The target is a HigA family addiction module antitoxin from Pseudomonas, and the sequence used here may represent one domain of the protein. The binding site was largely helical. Its surface combined acidic, polar and hydrophobic side chains with arginines and was bordered by loops. The binder was a nanobody (VHH) of 125 residues.

Target sequence: MSRIGMRPIHPGEILSEEFLKPLGMTTEALARSLNETEAEIGDVVSQQAGVSAGLAKKLSIQLNTTPEFWLNLQSSFDLRTAQIERG

Starting nanobody: DVQLVESGGGLVQPGGSLRLSCAASGRTSSILAMGWFRQAPGKAREFVVAINDEGSTKDAVSLEGRFTISRDNAKNTVYLQINSLRPEDTAVYYCASAFTGLIAALPSRENYFYWGQGTLVTVSS

Predicted complex (target, then binder):
Amino acid sequence: MSRIGMRPIHPGEILSEEFLKPLGMTTEALARSLNETEAEIGDVVSQQAGVSAGLAKKLSIQLNTTPEFWLNLQSSFDLRTAQIERG
Amino acid sequence: DVQLVESGGGLVQPGGSLRLSCAASGRTSSILAMGWFRQAPGKAREFVVAINDEGSTKDAVSLEGRFTISRDNAKNTVYLQINSLRPEDTAVYYCASAFTGLIAALPSRENYFYWGQGTLVTVSS
């Protein structure tokens, strides 16, 4: 538990901490810009839902990343979570 | 936010060695990998080597193992050891951090979100 980066990191944490907070953007504002419901974006930010391929594309356009950025975050989380569940 | 600060660049002779440092500060608990890239004059920025949160490394095959990354988690610092320096190693060396630890993703610069300012390494005859 003492090593930085050993925990599974959900894409919603990255969205909230590294994009929304620094930009001063609410989940409602992001949802509007993506043509998504606030509930769907809120579920990702609260880490109750993952980032789908469709959402990854929308996020990449709005936040100036690649879709692979979000998909790789999701894959890292899924792999780490599966390792913890087996171990 | 994360800040990355490189240091250790300078002028060295061919055949020499150099160790670069990259100190991370800010929200470092989100970092799952750190890597080194370099950009020679007139060339694109290229991948050198990276290390993930489990200590696994990935290096560019073309660099023939002369570049070694290590990490000091207590200091949130990674190091790049460069051995057997050649004039073609002259470049600005950049540290970068990624939110993914997937080894296959580490050579691709688009997976790195925060970047340092770079440190110049000059290898002169």

Residues are numbered sequentially along each chain, without an antibody numbering scheme. All structures and effects described here were computed, and none was confirmed by experiment.

In the starting model, the nanobody's CDR1 lay against the target's N-terminal region, including Ile9, Glu13 and Glu18, and acidic CDR2 residues paired with target Arg80. CDR3 stretched from target Ile14 and Phe19 to the helix bearing Phe69, Asn72 and Ser76. Each variant carried one substitution in the nanobody and was compared with the reference, the best design up to that point.

## Proline at position 102

Proline in place of Leu102, in CDR3, lowered the predicted affinity. The leucine had rested against target Asn72, Ser75 and Ser76, whereas the variant could not be placed on the target with confidence. Proline has a shorter reach and restricts the backbone, and either property may have disturbed the fit along this helix. Leucine was retained.

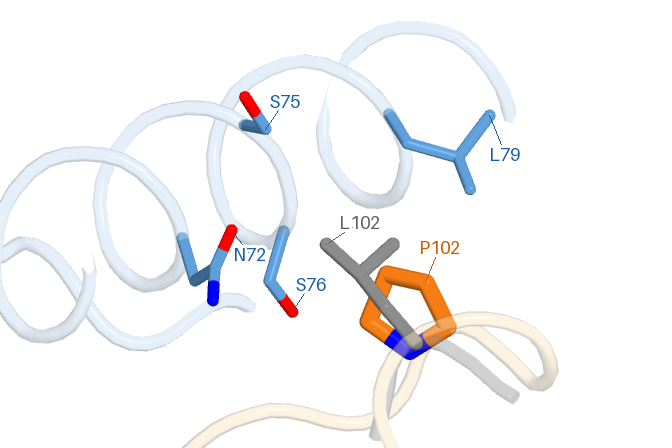
Proline in place of Leu102 beside target Asn72, Ser75, Ser76 and Leu79, with the old side chain in gray, the new one in orange and target residues in blue. Dashes in these pictures mark polar contacts in a single prediction; only those that persist from model to model count as bonds in the text.

## Tryptophan at position 113

With tryptophan in place of Phe113 in CDR3, predicted affinity was essentially unchanged. The larger ring preserved the packing against target Phe19 and Phe69 and also reached Thr65. This aromatic patch apparently accepted extra bulk without rewarding it, and the reference kept phenylalanine.

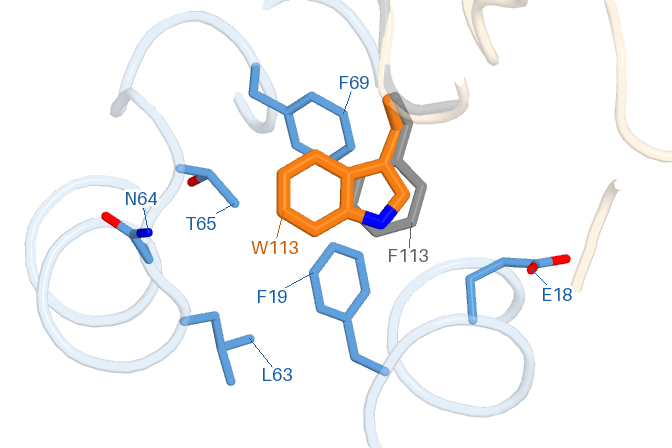
Tryptophan in place of Phe113, with target Phe19, Thr65 and Phe69.

## Valine at position 105

Valine in place of Ala105, also in CDR3, made little difference to predicted affinity. Alanine had only grazed target Asn72, and valine packed against it. A small hydrophobic contact with a polar side chain was probably worth little, and the substitution was not carried forward.

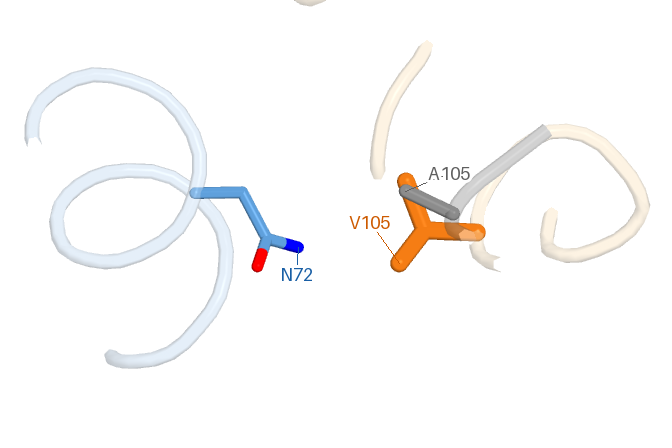
Valine in place of Ala105, next to target Asn72.

## Arginine at position 30

Arginine in place of Ser30, in CDR1, gave a much higher predicted affinity. Serine had made only marginal contact with target Ile9 and Glu18. Arginine extended along Ile9, Glu13, Ile14 and Glu17 and formed salt bridges with Glu13 and Glu18. Its long aliphatic stem and positive tip seemed well matched to a surface where hydrophobic residues adjoined glutamates.

The neighbouring nanobody residue Arg27 gave up its salt bridge to Glu13 and its packing on Glu17, and Arg30 replaced it as the positive charge near target Arg7. The gain evidently outweighed these costs, and the variant became the reference.

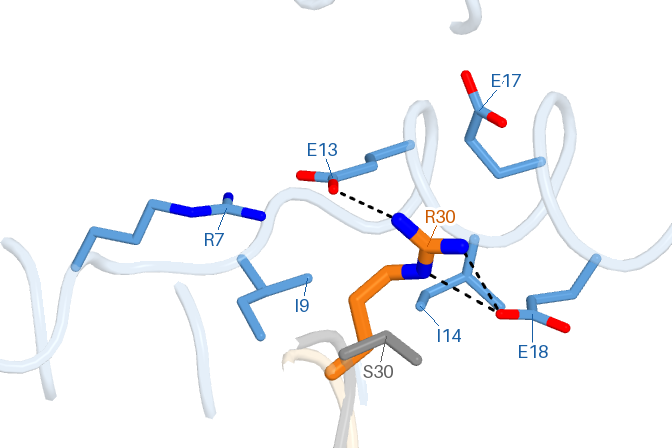
Arginine in place of Ser30, among target Arg7, Ile9, Glu13, Ile14, Glu17 and Glu18.

## Leucine at position 99

Predicted affinity fell sharply with leucine in place of Phe99, in CDR3. The phenyl ring had packed against target Ile14, Glu18 and Phe69, and no reliable binding pose emerged for the variant. Leucine is hydrophobic but smaller and branched, which suggested that hydrophobicity alone was insufficient here. Phenylalanine stayed.

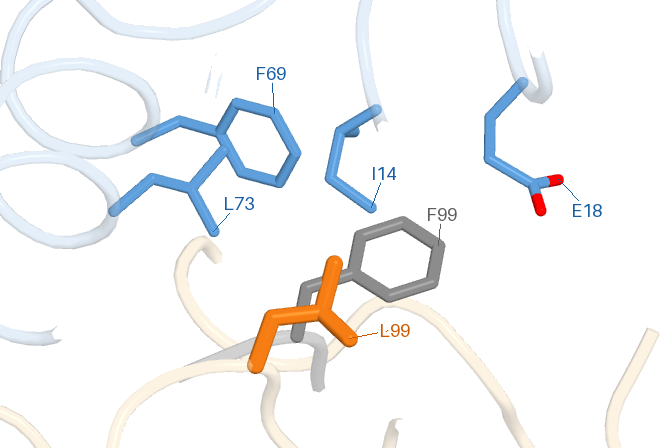
Leucine in place of Phe99, with target Ile14, Glu18, Phe69 and Leu73.

## Proline at position 99

Proline in place of Phe99 made the predicted affinity much lower. The modelled pose was again uncertain, so no new contacts could be assigned. Proline's compact ring was unlikely to span the space between target Ile14, Glu18 and Phe69, and it may also have strained the loop. The reference was unchanged.

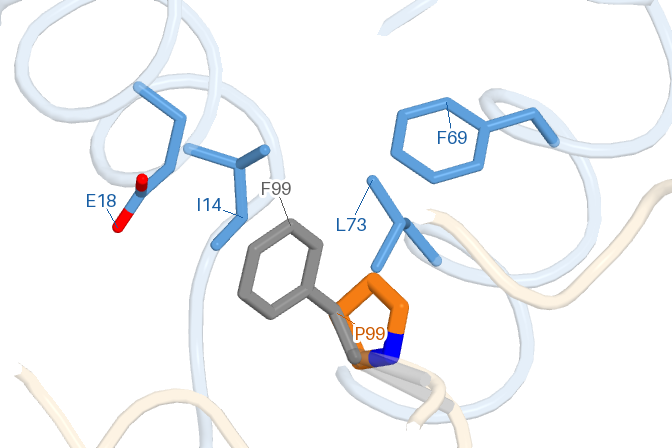
Proline in place of Phe99, near target Ile14, Glu18, Phe69 and Leu73.

## Serine at position 99

A large drop in predicted affinity followed from serine in place of Phe99. This variant also lacked a dependable pose. A small polar side chain would be expected to leave target Ile14 and Phe69 poorly covered, and the substitution was discarded.

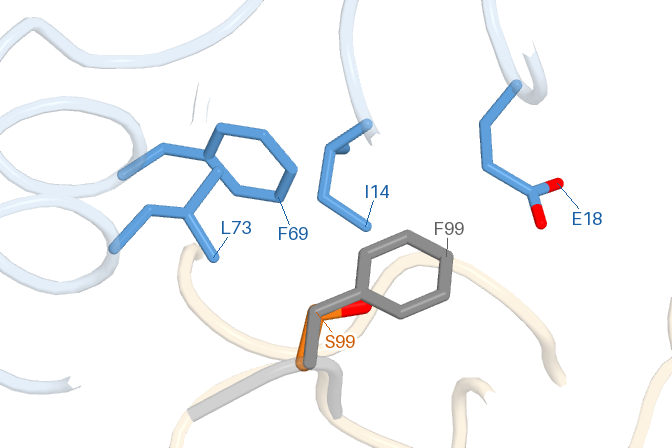
Serine in place of Phe99, with the variant laid onto the earlier design's pose beside target Ile14, Glu18, Phe69 and Leu73.

## Threonine at position 32

Threonine in place of Leu32, in CDR1, left predicted affinity about the same. Leucine had packed against target Ile9, which the shorter threonine scarcely reached. Elsewhere, nanobody Glu54 gained a salt bridge to target Arg80. Either the changes offset each other or neither mattered much, and leucine remained.

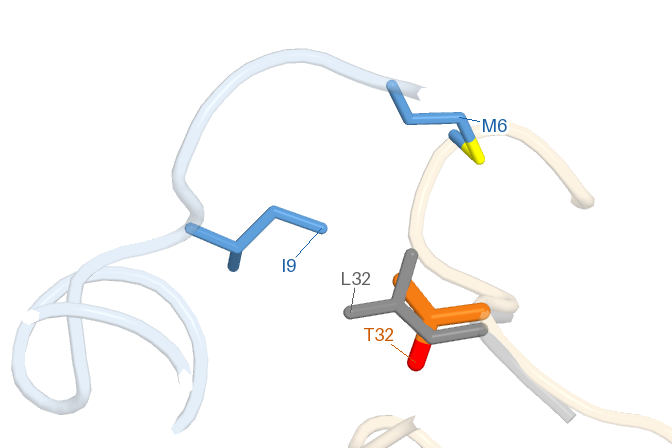
Threonine in place of Leu32, with target Met6 and Ile9.

## Isoleucine at position 54

Predicted affinity hardly moved with isoleucine in place of Glu54, in CDR2. In the reference, the glutamate only brushed target Arg80 and Gln83. Isoleucine packed against target Met6 instead, while nanobody Phe113 lost contact with target Glu18. Position 54 thus appeared to tolerate either a charged or a hydrophobic side chain, and glutamate was kept.

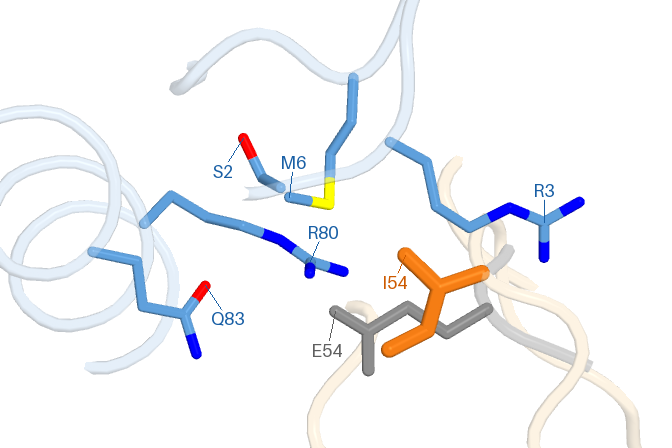
Isoleucine in place of Glu54, with target Met6, Arg80 and Gln83.

## Tryptophan at position 99

Tryptophan in place of Phe99 greatly lowered the predicted affinity. The phenyl ring's packing against target Ile14, Glu18 and Phe69 gave way to a complex that could not be modelled confidently. The indole may have been too large for the space. Since smaller residues had also fared poorly, a requirement for a particular shape seemed likely, and phenylalanine was retained.

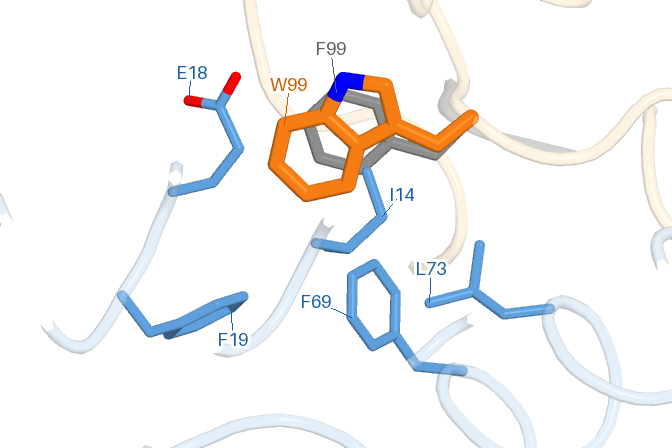
Tryptophan in place of Phe99, with target Ile14, Glu18, Phe19, Phe69 and Leu73.

## Tyrosine at position 99

With tyrosine in place of Phe99, predicted affinity was far lower. Tyrosine still packed against target Ile14 and Glu18, reached Leu73 and hydrogen-bonded to Glu18, but it no longer packed against Phe69. Other nanobody contacts loosened too: Arg30 lost target Ile14, Leu32 lost Ile9, and Leu102 lost Ser76. Accommodating the hydroxyl may have shifted the ring at a cost that the hydrogen bond did not repay. The variant was set aside.

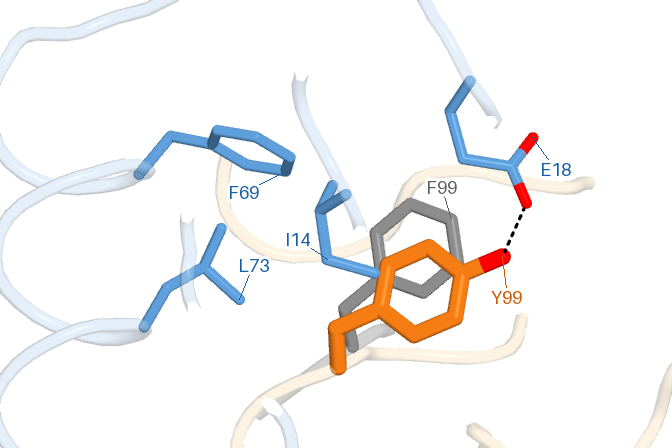
Tyrosine in place of Phe99, with target Ile14, Glu18, Phe69 and Leu73.

## Alanine at position 101

Alanine in place of Gly101, in CDR3, raised the predicted affinity. Glycine had made little contact with target Ser76, whereas alanine formed a backbone hydrogen bond to it. Nanobody Glu54 also gained a salt bridge to target Arg80. A methyl group cannot form a hydrogen bond itself, but it limits backbone flexibility and may have settled the loop in a suitable conformation. This variant, carrying Arg30 and Ala101, became the reference.

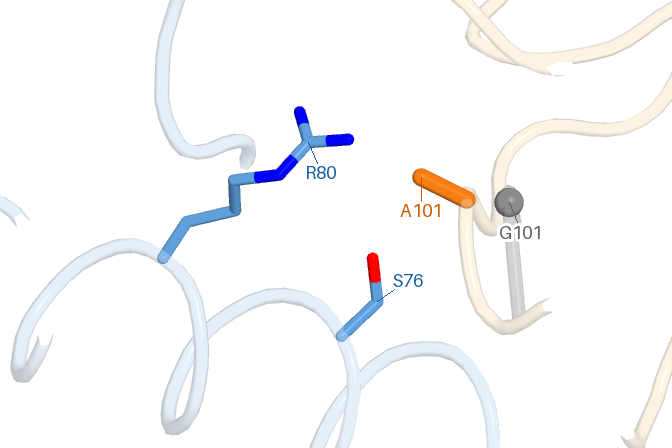
Alanine in place of Gly101, near target Ser76 and Arg80.

## Proline at position 99 with Ala101

In the updated reference, proline in place of Phe99 produced a much lower predicted affinity. This time contacts could be assigned: proline lay against target Ile14 and Leu73, without phenylalanine's packing on Glu18 and Phe69. Nanobody Arg30 gained a salt bridge to target Glu17 but lost its packing on Glu13, and nanobody Thr100 no longer packed on Asn72. The small ring apparently filled only part of the site, and the reference stood.

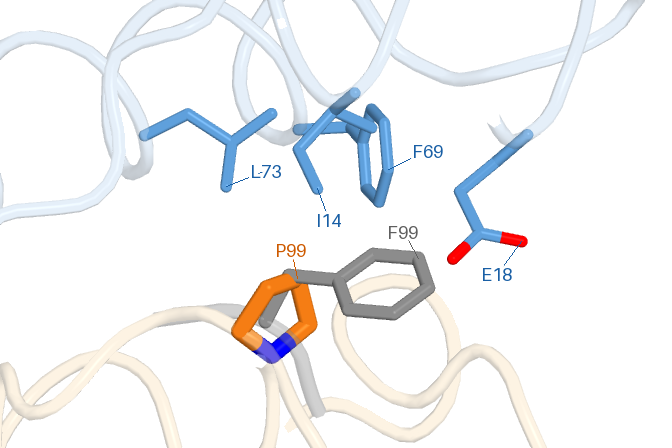
Proline in place of Phe99 in the Ala101 design, with target Ile14, Glu18, Phe69 and Leu73.

## Proline at position 111

Predicted affinity was greatly reduced by proline in place of Asn111, in CDR3. Asparagine had hydrogen-bonded to target Asn72, while proline made only glancing contact with Phe69 and Asn72. New contacts elsewhere, a hydrogen bond from nanobody Arg27 to the backbone of target Glu17 and packing of nanobody Glu110 on target Glu68, did not compensate. The lost hydrogen bond and the constrained backbone could both have contributed. Asparagine was kept.

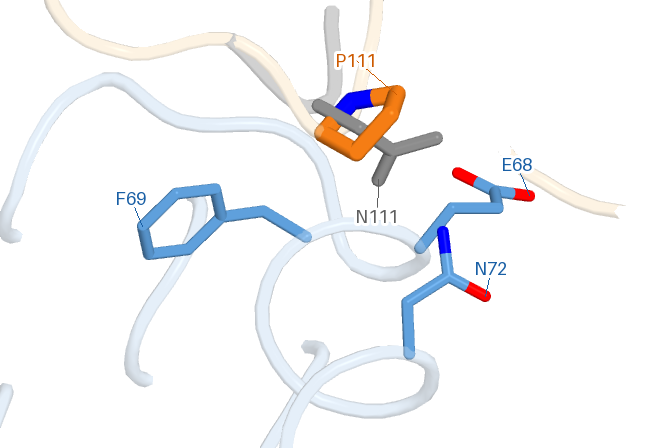
Proline in place of Asn111, with target Glu68, Phe69 and Asn72.

## Isoleucine at position 100

Isoleucine in place of Thr100, in CDR3, gave a higher predicted affinity. Threonine had packed against target Asn72 and hydrogen-bonded to its backbone. Isoleucine gave up that bond but covered Asn72, Leu73 and Ser76. Both residues are β-branched, so the substitution plausibly preserved the loop's shape while adding hydrophobic surface against the helix. The gain came even though nanobody Arg30 lost contact with target Ile14 and nanobody Ala105 with Asn72. The variant became the reference.

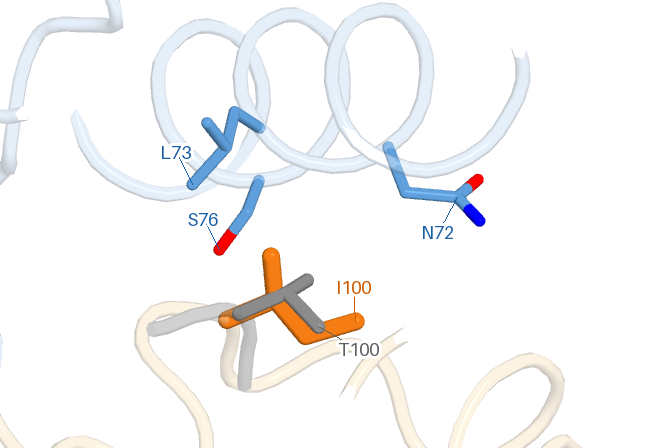
Isoleucine in place of Thr100, against target Asn72, Leu73 and Ser76.

## Tyrosine at position 99 with Ile100 and Ala101

Tyrosine in place of Phe99 lowered the predicted affinity of this reference, though less severely than in the earlier background. It again packed against target Ile14 and Glu18 and hydrogen-bonded to Glu18, and again lost Phe69. This time no losses appeared elsewhere, which might explain the smaller penalty. Phenylalanine was retained.

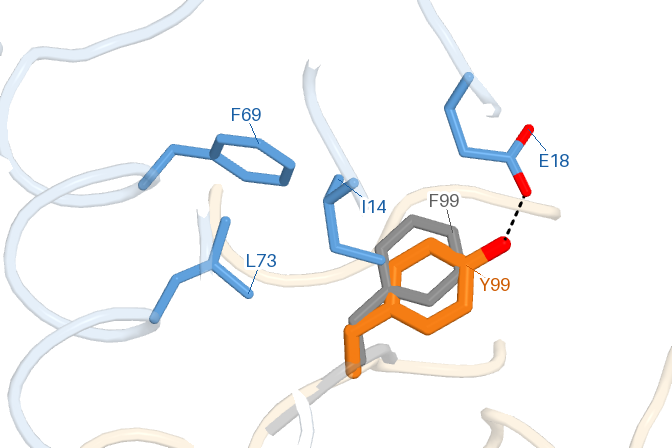
Tyrosine in place of Phe99 in the Ile100 and Ala101 design, with target Ile14, Glu18, Phe69 and Leu73.

The best design overall carried arginine in place of Ser30, isoleucine in place of Thr100 and alanine in place of Gly101. Its predicted affinity was much higher than that of the starting nanobody, and its interface was modelled with confidence.

Final nanobody: DVQLVESGGGLVQPGGSLRLSCAASGRTSRILAMGWFRQAPGKAREFVVAINDEGSTKDAVSLEGRFTISRDNAKNTVYLQINSLRPEDTAVYYCASAFIALIAALPSRENYFYWGQGTLVTVSS

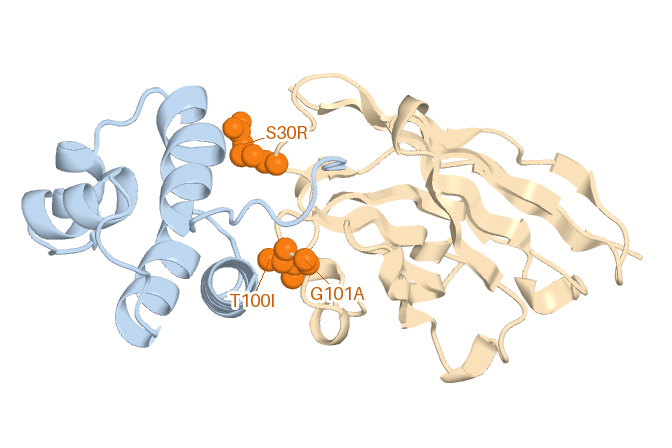
The whole final complex, with the target in pale blue, the nanobody in pale orange and side chains that differ from the start as orange spheres.

Against this target, the predictions favored a long, positively charged side chain at nanobody position 30, able to lie across target Ile9 and pair with Glu13 and Glu18. At position 99 they favored phenylalanine, fitted against target Ile14, Glu18 and Phe69. Along the helix from target Asn72 to Ser76, the preferred nanobody residues were a branched hydrophobic isoleucine at 100, alanine over glycine at 101, leucine at 102 and a hydrogen-bonding asparagine at 111. Positions 32, 54, 105 and 113 tolerated the alternatives tried without a predicted gain. The changes to avoid were proline at 102 or 111 and every tested replacement of Phe99, whether smaller, larger or more polar.